Mutations in a minibinder designed against phosphopantetheine adenylyltransferase

A phenylalanine on one of the target's helices marked the site chosen on phosphopantetheine adenylyltransferase, an enzyme of coenzyme A biosynthesis. All structures and effects described here were predicted by computation, and none was checked at the bench.

Target sequence: MKKRAIYPGSFDPVTNGHIDIVTRASNIFDEICIGVTQNQDKTSLFTIEERIALLQTCFESNSKIIIESFNGLLVDFAQSKKINTIIRGLRAVSDFDFEFQMSLTNRKLYNQLDTVFLMTDAKYSYLSSSLVKKLAFYKGDVSIFVPECVEDALKKGHHNE

Starting binder, 85 residues: MTELQKLIKEFVESGGENFKELKDYLFENPEAVIKQISKKEFKYLLKGAKKYYKDLDSEQQNVVENIFAILGYNDKDEIEDILSQ

Backbone model:
Amino acid sequence: MKKRAIYPGSFDPVTNGHIDIVTRASNIFDEICIGVTQNQDKTSLFTIEERIALLQTCFESNSKIIIESFNGLLVDFAQSKKINTIIRGLRAVSDFDFEFQMSLTNRKLYNQLDTVFLMTDAKYSYLSSSLVKKLAFYKGDVSIFVPECVEDALKKGHHNE
Amino acid sequence: MTELQKLIKEFVESGGENFKELKDYLFENPEAVIKQISKKEFKYLLKGAKKYYKDLDSEQQNVVENIFAILGYNDKDEIEDILSQ
Repeated sequence: MKKRAIYPGSFDPVTNGHIDIVTRASNIFDEICIGVTQNQDKTSLFTIEERIALLQTCFESNSKIIIESFNGLLVDFAQSKKINTIIRGLRAVSDFDFEFQMSLTNRKLYNQLDTVFLMTDAKYSYLSSSLVKKLAFYKGDVSIFVPECVEDALKKGHHNE
Repeated sequence: MTELQKLIKEFVESGGENFKELKDYLFENPEAVIKQISKKEFKYLLKGAKKYYKDLDSEQQNVVENIFAILGYNDKDEIEDILSQ
């Protein structure tokens, strides 16, 4: 059986930190489902379709990558896909308490579910989609933090919204 | 009122003083959050949390963030953005 895992997130937008995690995970798993969440309480910078399209561009040459959107709880999505492994990235020590509790909670809700943590490259330790959005809003340089397709998408006027 | 609802009410009203009790309860009973928190109660938690979130220490903030994680928010930074508005 293939080793399958889910890498969940909003990816609004995808960053070089996310790409680093997927690249590292590709050395471990045979298939990685990037699960794009649709959160209802926050207006995303990019539509769900735009986020999926950017991810597809980033991973078009990697046959291990499947990209799907989902609503609701991660544990329900994992169960529906019959995937028992979640990938999470750890950037800094301050993330560990949150990620540890989230993983224990998810396992309690779906006992077969387990979480694999992967460490990002140190140069991405404080990189987030939120940081990228803030930099773009203030017209800062994002080129070292995101793929070219994301930088281009940000320049096409999304940061004016 | 359920035990979870009482713990959430105390957390909101005290500015997070009972964070340890709430944390212990959530760890033992994460399904209770899903089953017992109505939209009205979620709005109450959110409104209260926004008022004092930045004044909480990191451990207290983590408890608030874990409630949101149980409710389907997968990104800590996203939760922080919501709570900082």

That phenylalanine, F98, initially lay against binder A69, K76 and I79. Binder residues 74 to 78 met target S10, R88 and R91, while binder P30 and I34 rested on target L109. Each mutant was built on the baseline, the highest-ranking design at that point, and compared with it.

(1) N to S at position 29, with I to Q at 79, ranked lower. Neither residue at loop position 29 held a lasting target contact. In helix 6, I79 had leaned on target F98, whereas Q79 only grazed it. A polar amide probably suited the ring less well, although the mutations were not separated.

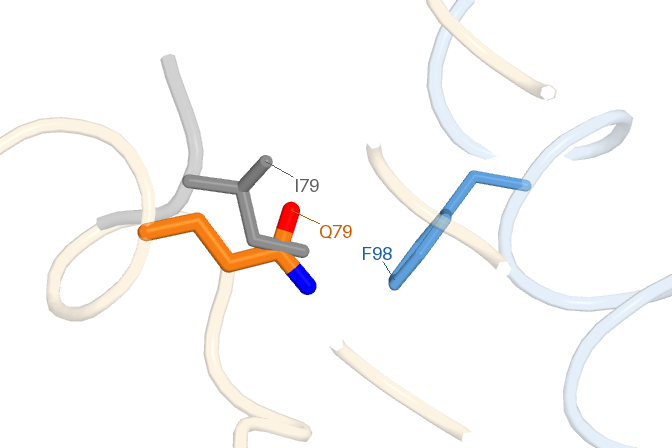
I to Q at position 79 beside target F98, with the old side chain gray, the new one orange and target residues blue. In every panel, a dashed line is a polar contact in that particular model; the text counts only contacts that most of the models share.

(2) E to D at position 28 left the ranking essentially unchanged, and the baseline stayed. Both acids in helix 2 merely brushed target K108, so shortening the side chain had little to disturb.

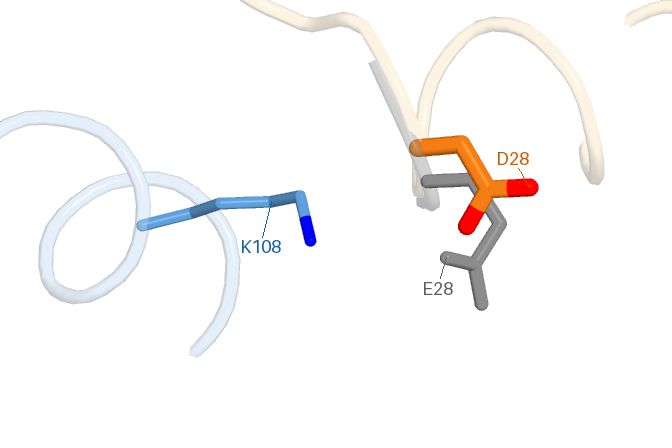
E to D at position 28 beside target K108.

(3) With K to V at position 23 and N to K at 62, the design ranked far lower. K23 in helix 2 and N62 in helix 5 had only skimmed target Q101 and D97, respectively. The mutant could not be placed reliably on the target, a loss those slight contacts did not explain.

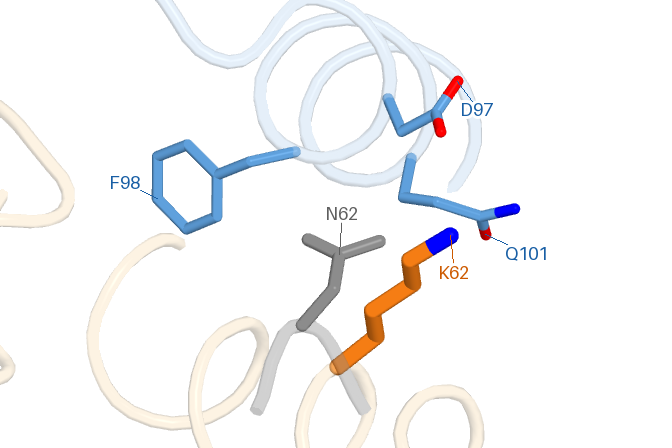
N to K at position 62 with target D97, F98 and Q101.

(4) F to K at position 19 plus L to N at 71 was predicted to destabilize the complex. Position 19 stayed clear of the target, and position 71 grazed target L73 before and after. Replacing hydrophobic residues with polar ones may instead have unsettled the binder's own helices.

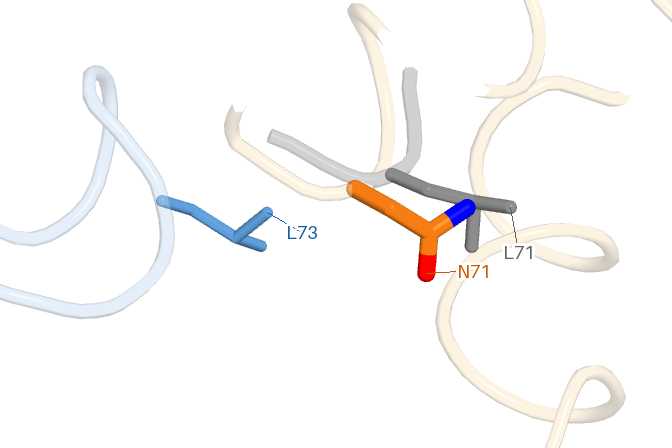
L to N at position 71 beside target L73.

(5) The modelled interface deteriorated with P to W at position 30 and I to Y at 82. In helix 3, P30 had fitted against target K108 and L109; the bulkier tryptophan kept L109 but traded K108 for L73. Y82 lost the isoleucine's faint contact with target K42. Either mutation could have been responsible.

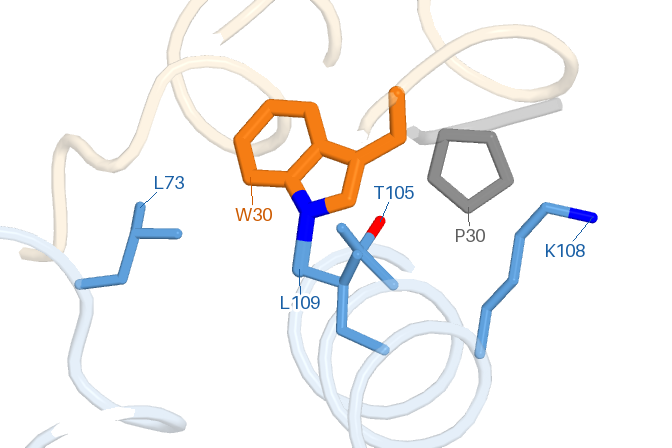
P to W at position 30 with target L73, T105, K108 and L109.

(6) N to H at position 74, with D to W at 81, ranked about level and was not kept. H74 preserved the loop's backbone hydrogen bond to target R88 and added contacts with target F70, L74 and M102. W81 gave up the aspartate's hydrogen bond to target S130, so a gain may have offset a loss.

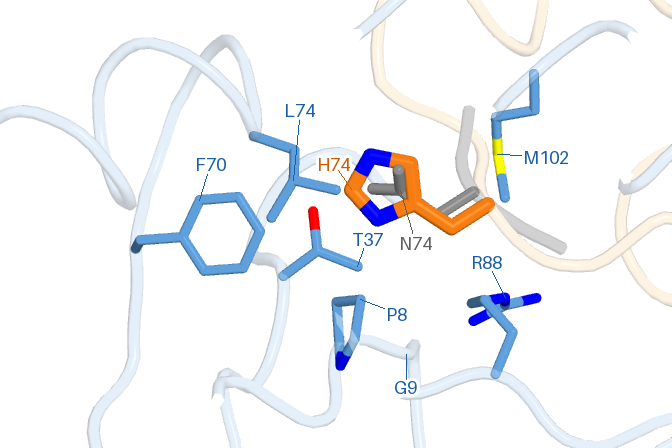
N to H at position 74 with target F70, L74, R88 and M102.

(7) N to D at position 74 and I to Y at 79 together ranked far lower. No dependable complex emerged to show what became of the original contacts with target R88 and F98. A charge near hydrophobic target residues, or a large ring crowding F98, might have been the cause.

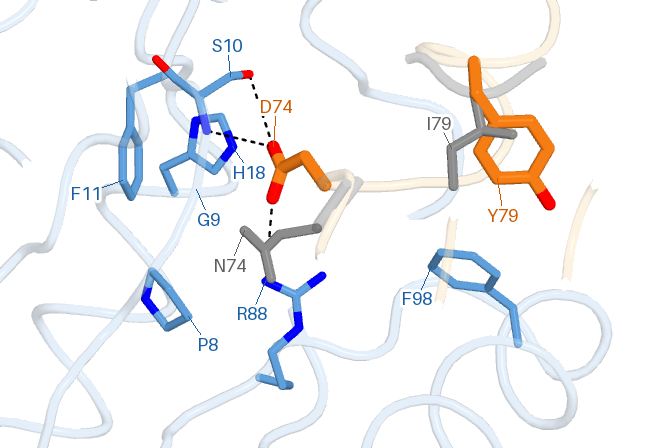
N to D at position 74 and I to Y at 79, with target S10, R88 and F98.

(8) D to E at position 75, with I to F at 79, was predicted to destabilize the complex severely. D75 had hydrogen-bonded to both the side chain and backbone of target S10, a geometry that a longer acid might miss. The binder's placement became uncertain, so this could not be distinguished from crowding at target F98.

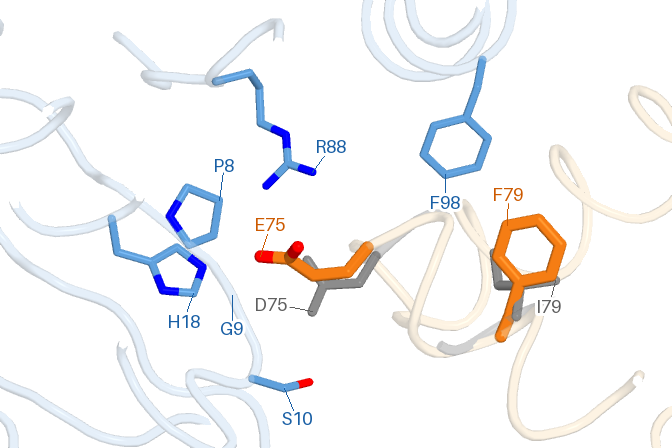
D to E at position 75 and I to F at 79, with target S10, R88 and F98.

(9) The mutant carrying N to Y at position 62 and E to Y at 78 was predicted to bind more weakly. Y62 spread across target D97, F98 and Q101, hydrogen-bonding to the last. Y78 exchanged the glutamate's hydrogen bond to target S10 for one to T43. Losing the acid at S10 possibly outweighed the added contacts.

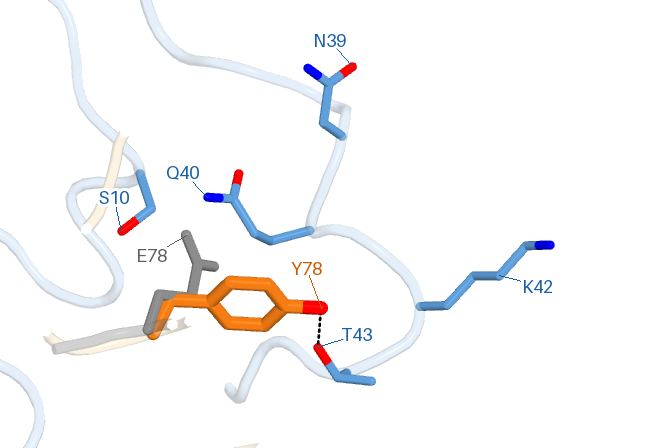
E to Y at position 78 with target S10 and T43.

(10) F to N at position 27, L to K at 71, G to N at 72 and E to F at 78 lowered the ranking sharply. F27 had rested on target L104, L71 and G72 had skirted target L73, and E78 had bonded to target S10. With no trustworthy model of the complex, no single mutation could be blamed.

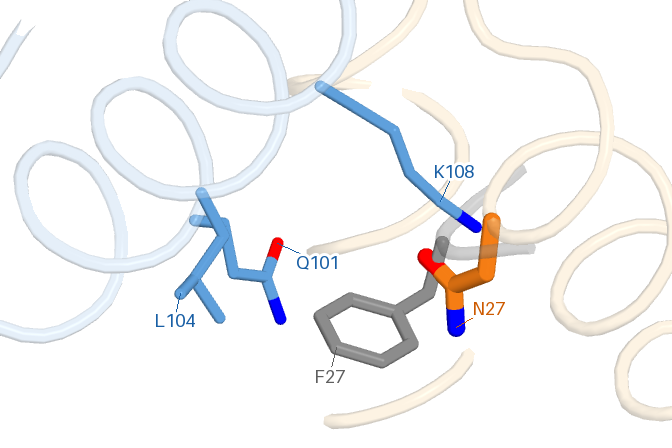
F to N at position 27 with target Q101, L104 and K108.

(11) D to H at position 77 made no appreciable difference to the ranking and was set aside. The salt bridge to target R91 became a hydrogen bond, and contact with target S128 persisted. A polar partner apparently sufficed here.

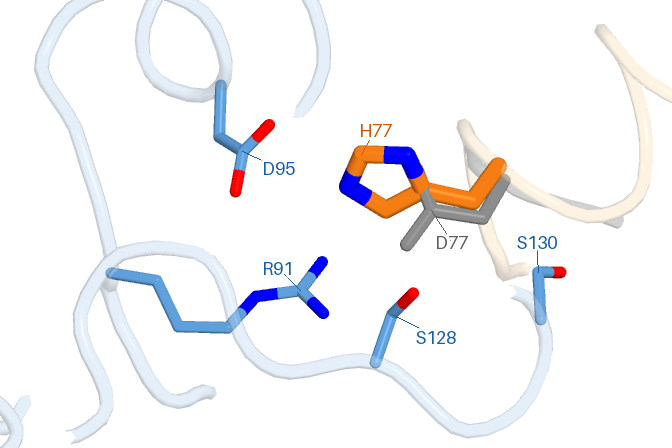
D to H at position 77 with target R91 and S128.

(12) E to R at position 31 ranked about the same, leaving the baseline in place. Where the glutamate had only brushed target L109, the arginine lay against it and formed a salt bridge with target D76. Binder I34 lost its own contact with L109, perhaps cancelling the benefit.

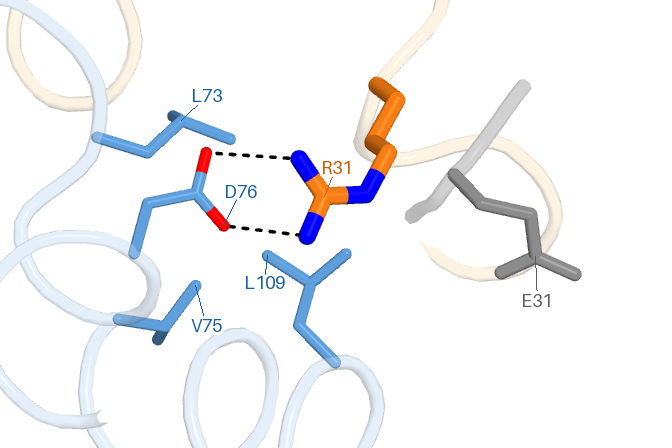
E to R at position 31 with target D76 and L109.

(13) E to V at position 65 was predicted to stabilize the complex and became the baseline. The glutamate in helix 5 had scarcely reached target F98, whereas valine settled against it, plausibly giving the ring better nonpolar cover. Binder K23 also gained a hydrogen bond to target Q101, and binder K76 engaged target D95 and the S94 backbone.

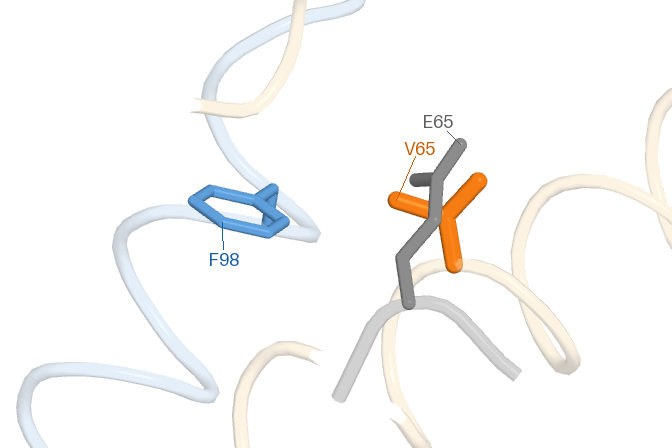
E to V at position 65 beside target F98.

(14) With F to L at position 27, N to L at 66, A to G at 69 and N to Q at 74, the modelled interface improved, and all were carried forward. The longer Q74 kept the backbone bond to target R88 and left M102 to reach G9, T37 and F70. L27 moved from target L104 and K108 to Q101, which L66 contacted as the asparagine had. G69 retained only a light touch on target F98. The deeper reach of Q74 may have helped, but no mutation was tested alone.

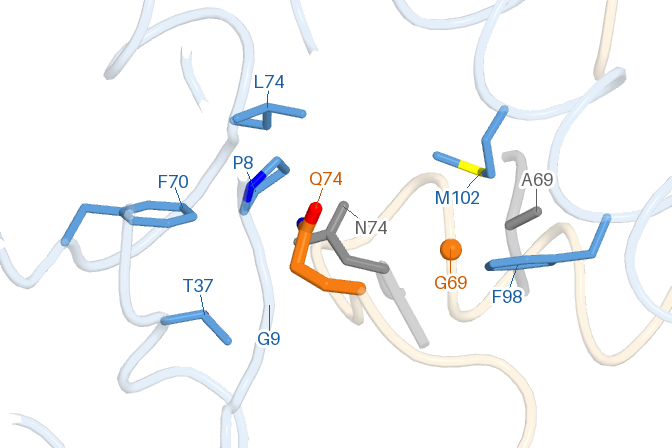
N to Q at position 74 and A to G at 69, with target G9, T37, F70, F98 and M102.

(15) I to D at position 82 had no clear effect on the ranking and was not adopted. Both side chains, late in helix 6, made only glancing contact with target T43.

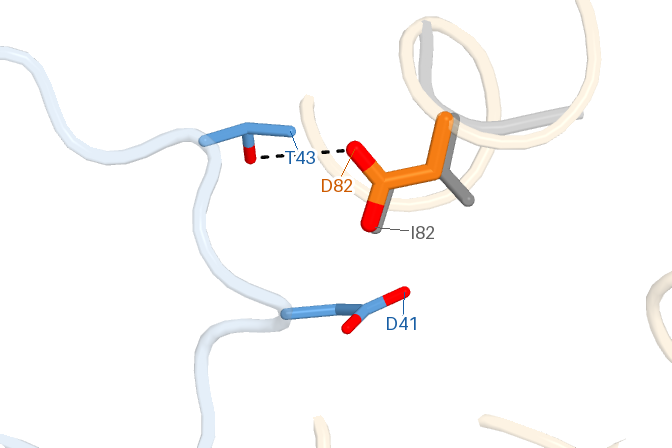
I to D at position 82 with target D41 and T43.

(16) L to P at position 71 was predicted to bind much more weakly. The position remained marginal to target L73, but binder D75 lost its hydrogen bond to the target S10 backbone, and binder E78 its salt bridge to target K133. Proline at the end of helix 5 probably distorted the following loop.

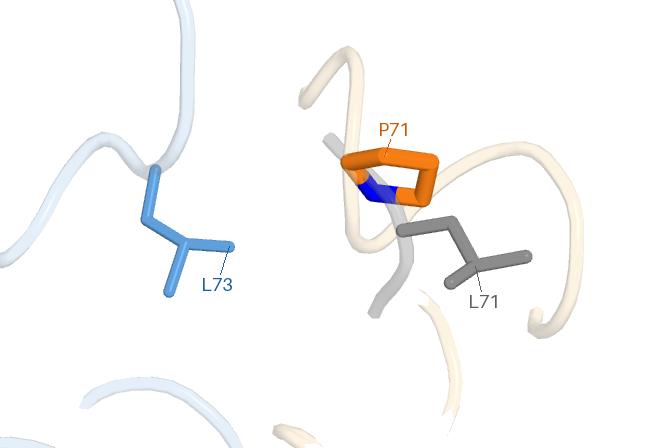
L to P at position 71 beside target L73.

(17) E to D at position 78, with I to D at 82, ranked higher and became the baseline. The shorter D78 kept the hydrogen bond to target S10 and, though it lost Q40 and K133, no longer sat near the like charge of target D12. D82 now hydrogen-bonded to target T43. Since D82 alone had been neutral, the gain appeared to need D78, perhaps through reduced repulsion.

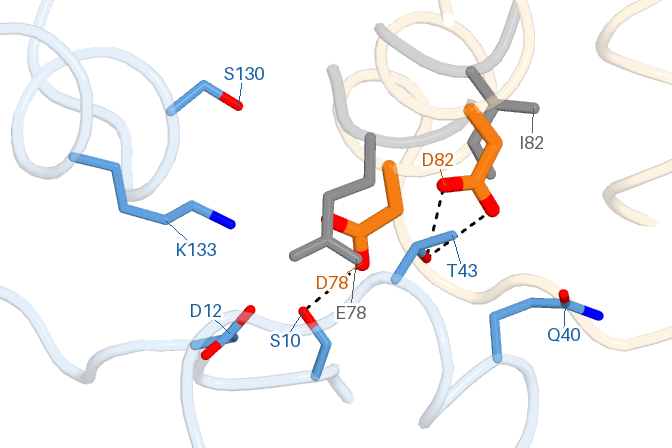
E to D at position 78 and I to D at 82, with target S10, D12, T43 and K133.

Mutant 17 was the best design overall and ranked far above the start, combining the mutations introduced in mutants 13, 14 and 17.

Final binder: MTELQKLIKEFVESGGENFKELKDYLLENPEAVIKQISKKEFKYLLKGAKKYYKDLDSEQQNVVVLIFGILGYQDKDDIEDDLSQ

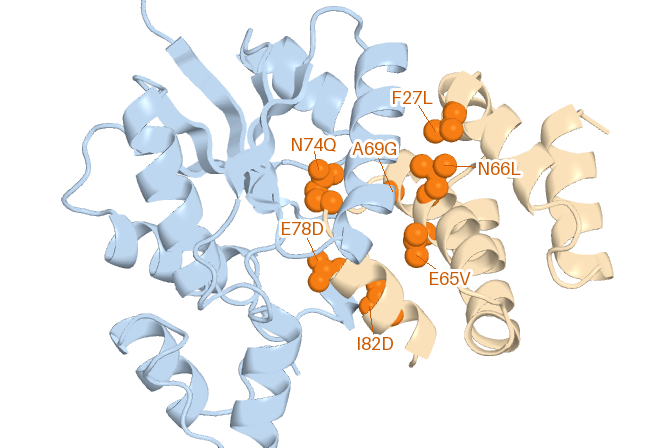
The whole final complex, with the target pale blue, the binder pale orange and side chains that differ from the start as orange spheres.

The predictions favored compact aliphatic side chains around target F98, with valine at binder position 65 and isoleucine at 79. Binder L27, P30, I34, L66 and I70 extended this nonpolar face across target Q101, T105 and L109. At binder position 74, the favored design had a neutral glutamine reaching target G9, T37 and F70, with its backbone bonded to R88. The polar side of the site was served by short acids: binder D75 and D78 at target S10, D77 at R91, D81 at S130 and D82 at T43, although histidine was tolerated at 77. Proline at binder position 71 was the clearest thing to avoid. Aromatic residues at 78 or 79, polar residues at 71 or 79, aspartate at 74 and glutamate at 75 also appeared only in lower-ranking mutants, but always alongside other mutations.